# Ranking minibinder variants against a RelE/StbE toxin

The target is a bacterial type II toxin-antitoxin system mRNA interferase toxin of the RelE/StbE family.

Target sequence: MVWTINYSDRALKSLRKMDKQNARRIVDFMDLRIAVAADPRQSGKPLKGELGEFWRYRVGDYRILCEIRDDELVILAATIGHRREVYD

Starting binder sequence: SIREAYLRLLREAARDPGKREDAEEALRIEREKARFPPGDVSVEYFRLLLRAQRILKRLNPSFSPEGQRILEAASAAAQRALSRNVRRFIASQ

Computed backbone of the complex, before any changes:
Amino acid sequence: MVWTINYSDRALKSLRKMDKQNARRIVDFMDLRIAVAADPRQSGKPLKGELGEFWRYRVGDYRILCEIRDDELVILAATIGHRREVYD
Amino acid sequence: SIREAYLRLLREAARDPGKREDAEEALRIEREKARFPPGDVSVEYFRLLLRAQRILKRLNPSFSPEGQRILEAASAAAQRALSRNVRRFIASQ
């Protein structure tokens, strides 16, 4: 079973703005680890969401917020952000 | 090529009353995909690939093992092409 990875416009913009080595690491992580996982929820952590289930993955200093759509076998990377860009 | 084998398989299937509707829809999707620029990463393009994938899952059991392999290869090739589009988008701009 293979999951199809999609990126939102916001996530694509973030990937283009970051260092290319880190962007590649993130895309490789999604393609090589997440898309081929029997259970994509086996790694990462759940987050509360207003409109659906969100799942968060970590690649280096970046966090990838995903929506997992089981009925379509799709994982949408909705936002990608550097952990130090968030005000706490 | 995988694409040529896929298109031939779909055209043949369109002549079979049992597969015609799905095969014709898959052919329409292939024509619609051609209207998108090379390397496209839009949600609209992604949704076309998903529609095709649903049709191919429905058609797959009705084919011989060789036909099934062609459909699966075409689906995998489309997924790989989408991943390459994303990587190209990141690298070019």

All structures here are computer models, and the effects on binding are predicted from them rather than measured.

## Round 1

What does I90M, in the binder's fourth helix, do to the starting design?

Result: Predicted binding is weaker. A branched side chain becomes a more flexible one, but neither design can be placed reliably on the target, so contacts cannot explain the loss. The start remains the running best.

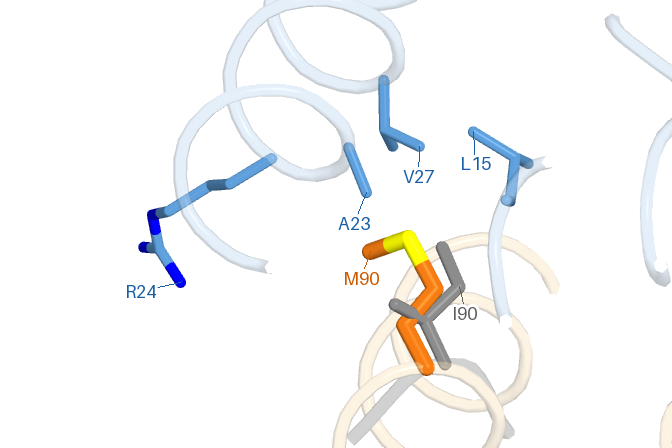
I90M near target L15, A23, R24 and V27, with the old side chain gray, the new one orange and target residues blue. In every panel, a dashed line is a polar contact in that particular model; the text counts only contacts that most of the models share.

## Round 2

How does F46E+F89Y+I90L+Q93M fare, spanning helix 3, helix 4 and the binder's tail?

Result: The combination is predicted to impair binding and is dropped. The binding arrangement is still uncertain, and no single change can be blamed.

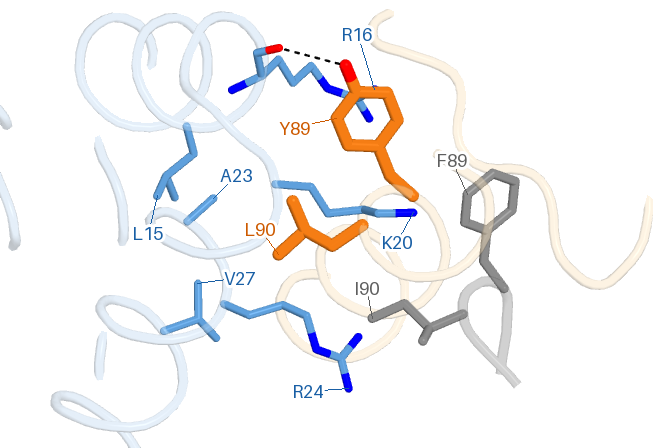
I90L and F89Y, with the old binder laid onto the new pose, near target L15, R16, K20, A23, R24 and V27.

## Round 3

What happens when F89V replaces an aromatic ring in helix 4 with a small branched group?

Result: Predicted binding is again weaker. Without a trustworthy model of either complex, the cause stays open. The starting design is kept.

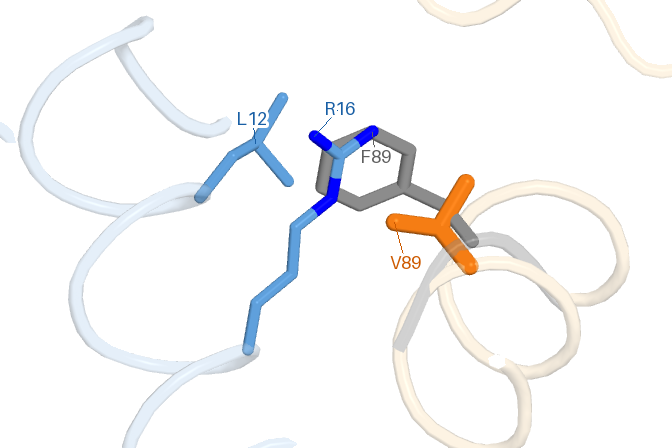
F89V beside target L12 and R16.

## Round 4

What follows when V43Q puts a longer, polar side chain into helix 3?

Result: Predicted binding is much stronger. The binder now takes a definite position, with its Q43 hydrogen bonding to target N6 and the backbone of target Y7, both in a strand. Valine's side chain cannot form such bonds, so the amide probably helps locate the helix against this strand. V43Q joins the running best.

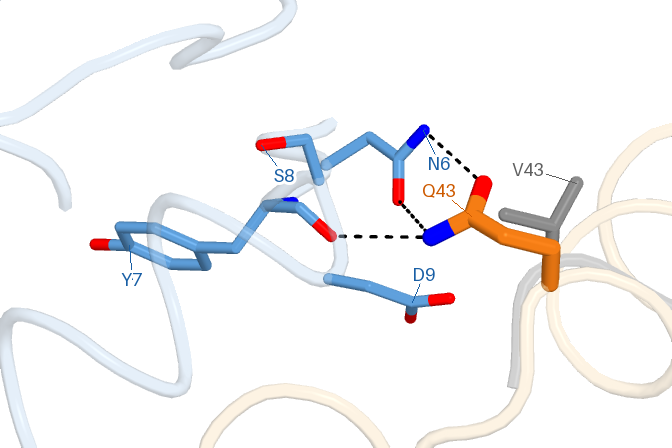
V43Q with target N6, Y7, S8 and D9.

## Round 5

How does tyrosine compare at the same position, in Q43Y?

Result: This change is predicted to impair binding severely. The hydrogen bonds to target N6 and Y7 disappear, and the ring only grazes target N6 and R69. In the tail, binder Q93 settles against target R16, while the backbone of binder S92 loses its bond to that arginine. Tyrosine apparently cannot place its polar group as glutamine does. Q43 stays.

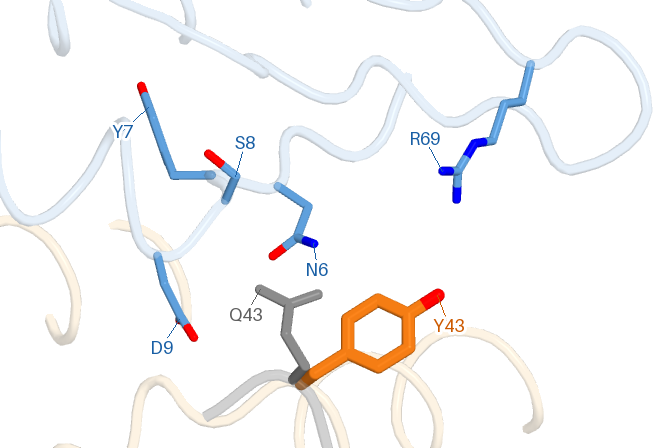
Q43Y with target N6, Y7, S8, D9 and R69.

## Round 6

What is the effect of Q93Y, at the tip of the binder's tail?

Result: Predicted binding weakens, so Q93 is retained. The glutamine only brushes target R16 and K20, whereas tyrosine rests against R16, and binder R54 gains contact with target E72. However, the backbone hydrogen bond from binder S92 to target R16 is lost, which may outweigh the added packing.

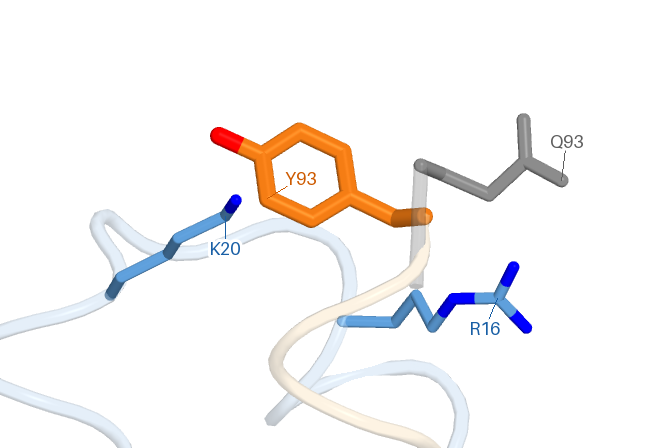
Q93Y beside target R16 and K20.

## Round 7

What does reversing a charge in helix 3 with K57E do?

Result: It is predicted to improve binding, and E57 enters the running best. Lysine makes only glancing contact with target L73 and glutamate has no lasting partner, so the contacts do not explain the gain.

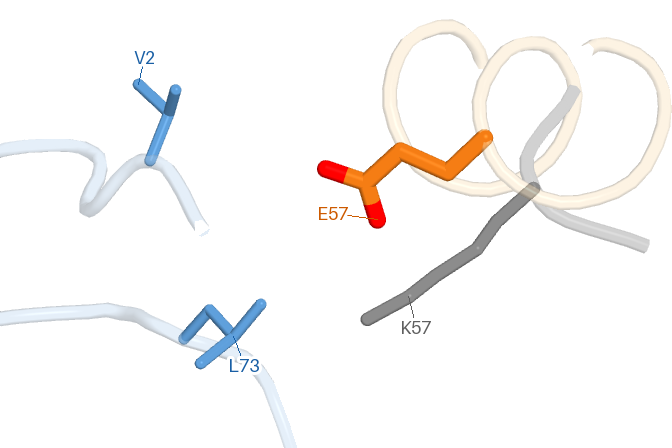
K57E near target V2 and L73.

## Round 8

How does the running best respond when L50A shortens a side chain in helix 3?

Result: Predicted binding is much weaker. Leucine sits against target V74, which alanine scarcely reaches. Binder F46 also shifts from target T4 and V74 toward Y7, and binder Q43 trades its bond to target N6 for one to D9. With phenylalanine at 46, leucine seems to hold a hydrophobic cluster together around target V74. The change is dropped.

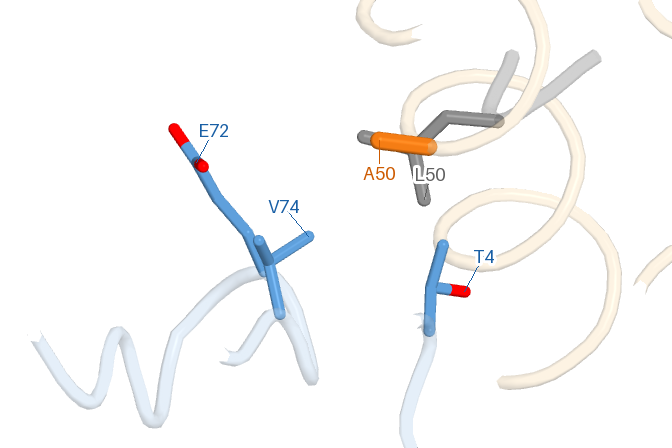
L50A with target T4, E72 and V74.

## Round 9

What comes of L56R, which adds a positive charge to helix 3?

Result: Predicted binding is about the same. Neither side chain holds a contact with the target, which plausibly explains the tolerance. The running best keeps L56.

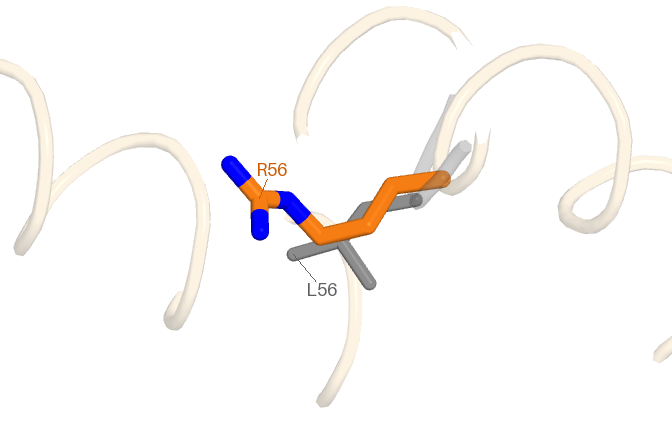
L56R, with no target residue close enough to draw.

## Round 10

What is the joint effect of L50S+E57Q+A91Q+Q93R, spread over helix 3, helix 4 and the tail?

Result: Together they are predicted to impair binding, and none is kept. Binder S50 hydrogen bonds to target N6 instead of packing against V74, and binder Q57 meets target L73. Binder positions 91 and 93 remain at the fringe, by target K20 and R16 respectively. Binder F46 and Q43 shift as in round 8, which suggests that losing leucine matters, although this round does not isolate it.

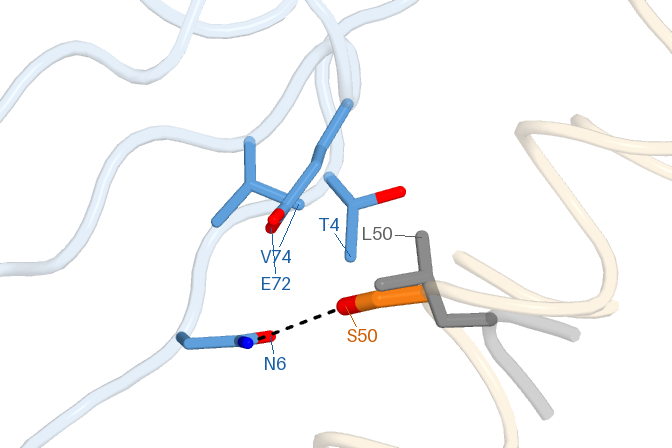
L50S with target T4, N6, E72 and V74.

## Round 11

What happens when F46Q swaps a ring for an amide in helix 3?

Result: Predicted binding is essentially unchanged. Phenylalanine covers target T4, N6 and V74; glutamine keeps the N6 contact and bonds to the backbone of target Y7. Binder Q43 moves from target N6 to D9, and binder Q79 loses its bond to target T4. Gains and losses appear to cancel, and the running best keeps F46.

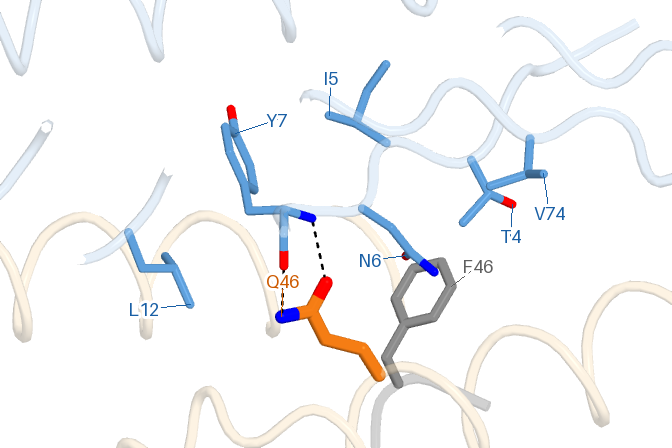
F46Q with target T4, I5, N6, Y7, L12 and V74.

## Round 12

How does F46Q+L50A+L56R+E57K, all within helix 3, compare with the running best?

Result: Predicted binding is stronger, and all four changes are carried forward. Binder Q46 bonds to the backbone of target Y7, while A50 gives up leucine's close contact with target V74. Binder R56 now reaches target M1, and the restored K57 bonds to the backbone of target D70 and lies against D71 and L73. Binder Q43 exchanges target N6 for S8 and D9.

Taken separately, F46Q and L56R are neutral in the predictions, L50A is very costly, and lysine trails glutamate at 57. The changes therefore seem to depend on one another, perhaps because less bulk at 46 and 50 lets the helix seat differently.

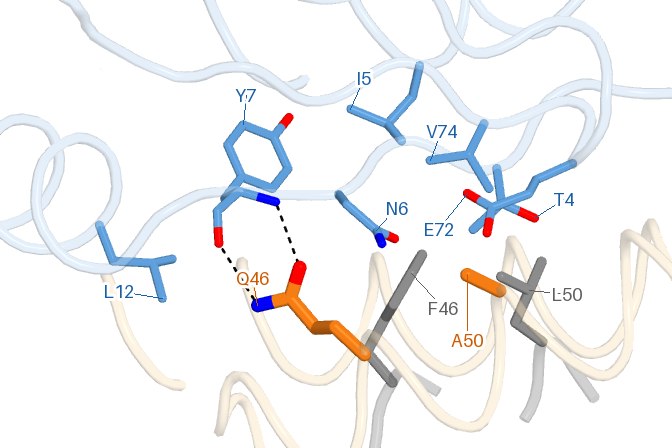
F46Q and L50A with target T4, I5, N6, Y7, L12, E72 and V74.

## Round 13

What does an aromatic ring in helix 4 do, in Q79F?

Result: Predicted binding holds level, and Q79 stays. A hydrogen bond to target D31 gives way to packing across target T4, I5, D31 and A35. Meanwhile binder R56, N60 and E72 all lose touch with target M1, possibly offsetting the new contacts.

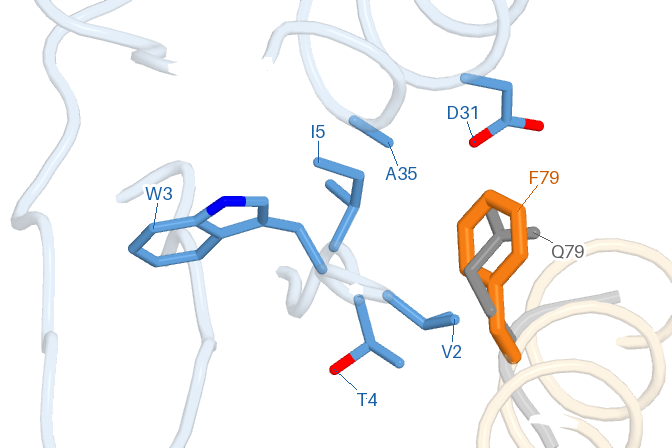
Q79F with target V2, W3, T4, I5, D31 and A35.

## Round 14

How does a branched hydrophobic residue fare in helix 3, in Q46I?

Result: Predicted binding is far weaker. Isoleucine still lies against target N6, but its side chain cannot bond to the Y7 backbone. Binder Q43 also leaves target S8 and D9 and returns to N6. The glutamines at 46 and 43 appear to work together in this arrangement, and Q46 is retained.

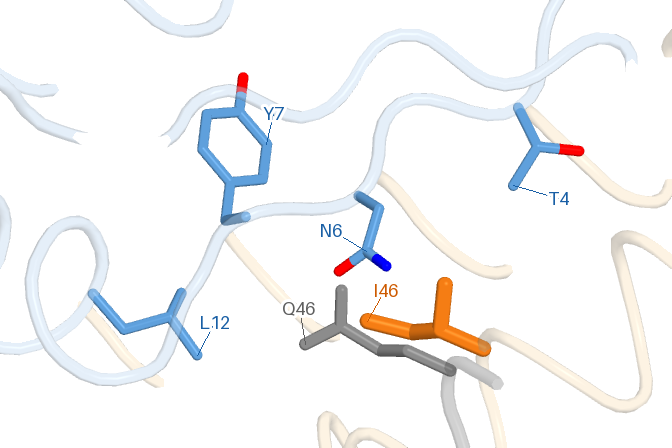
Q46I with target T4, N6, Y7 and L12.

## Round 15

What is the effect of Q53H, farther along helix 3?

Result: There is little difference in predicted binding. Glutamine bonds to the backbones of target V2 and L73; histidine keeps the V2 bond and leans on target M1. Binder R54 gains a bond to the backbone of target D71, while binder K57 loses its bond to D70, and binder R56 and N60 leave M1. This looks like an even exchange, and Q53 stays.

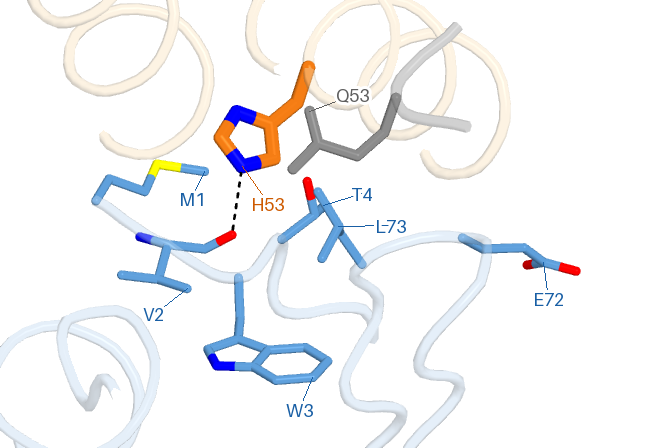
Q53H with target M1, V2, W3, T4, E72 and L73.

## Round 16

What happens when A50L returns leucine to helix 3?

Result: The change is predicted to impair binding. Leucine regains packing against target V74, but binder Q53 loses its bonds to the backbones of target V2 and L73. New bonds from binder K57 and Q79 to the target backbone apparently do not compensate. Compared with round 8, this suggests that the preferred size at 50 depends on its neighbors: leucine suits the design with F46, but here may hold Q53 away from the target. A50 is kept.

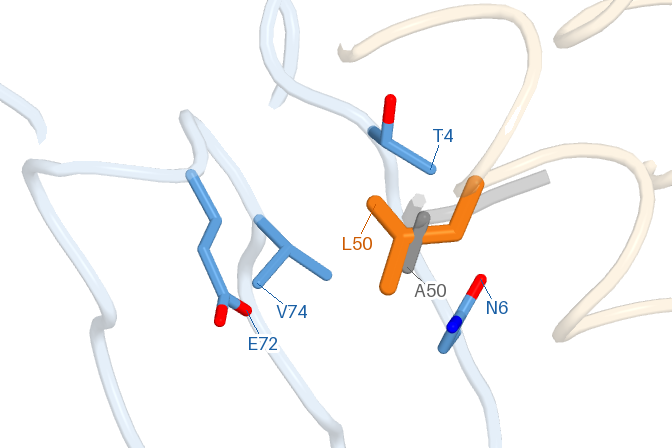
A50L with target T4, N6, E72 and V74.

## Round 17

How does V41S+K57L+A76E+L82S fare, altering a loop and helices 3 and 4?

Result: Predicted binding is much weaker, and the set is discarded. Binder S41 only skims target L12, against which valine packs. Binder L57 keeps contact with target L73 but loses D70 and D71. Binder positions 76 and 82 lose their faint contacts, and binder Q43 gives up its bond to the backbone of target Y7 as its D9 bond shifts to the backbone. Lost packing and lost hydrogen bonds may both contribute, but the changes cannot be separated.

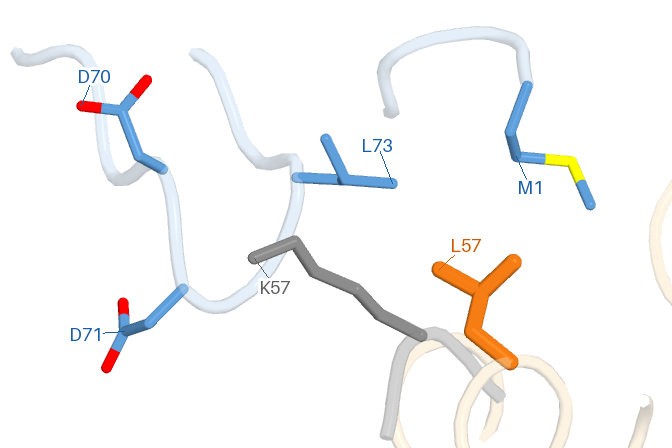
K57L with target M1, D70, D71 and L73.

## Round 18

What does Q46W do by placing a large ring system in helix 3?

Result: Predicted binding is weaker, so Q46 stays. Tryptophan contacts target N6 and L76, but neither it nor binder Q43 bonds to the backbone of target Y7. Binder Q53 also loses its bond to target L73. The extra packing probably repays only part of that cost.

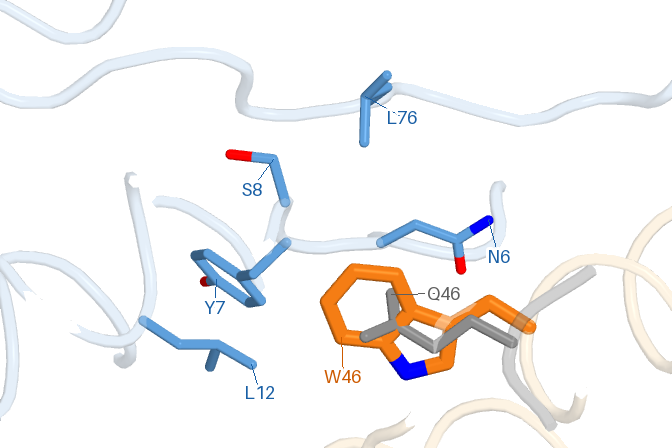
Q46W with target N6, Y7, S8, L12 and L76.

## The overall best design

The design from round 12 ranks highest. It differs from the start by V43Q+F46Q+L50A+L56R, has much stronger predicted binding, and forms a confidently modelled interface.

Its sequence: SIREAYLRLLREAARDPGKREDAEEALRIEREKARFPPGDVSQEYQRLLARAQRIRKRLNPSFSPEGQRILEAASAAAQRALSRNVRRFIASQ

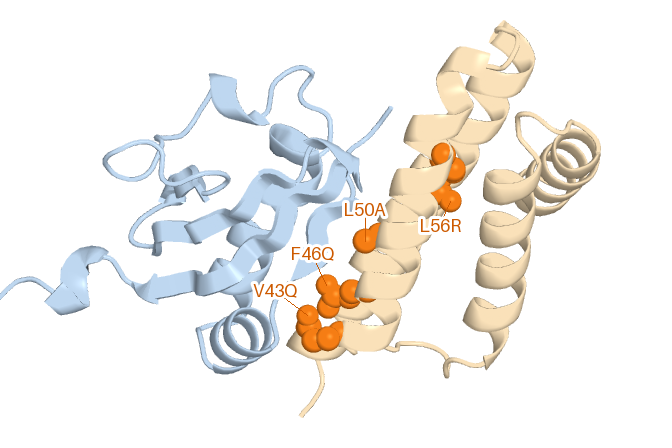
The whole final complex, with the target pale blue, the binder pale orange and side chains that differ from the start as orange spheres.

## What this target wants from a binder

The predictions favor a helix 3 that offers hydrogen bonds to the target's backbone. Glutamine at binder 43 has the clearest support, and it shares target Y7 with glutamine at 46. Binder Q53 bonds to target V2 and L73, though histidine is tolerated. Binder R56 and K57 reach target M1 and D70 respectively, but neither shows a predicted benefit alone.

In the best model, helix 4 supplies hydrophobic packing through binder V86, F89 and I90 against target Y7, L12, L15 and A23, helped by V41 in a binder loop. Binder R87 forms salt bridges with target D28 and D31, and binder R54 forms one with target D71. Binder Q79 and S83 hydrogen bond to target D31, and binder S92 to target R16. Most of these contacts are not tested individually.

The predictions disfavor valine or tyrosine at binder 43 and, in the best design, isoleucine or tryptophan at 46. Added packing brings no predicted gain where it displaces backbone hydrogen bonds. Binder positions 46 and 50 are best chosen together: the models prefer leucine at 50 beside F46, but alanine in the design carrying Q46, R56 and K57.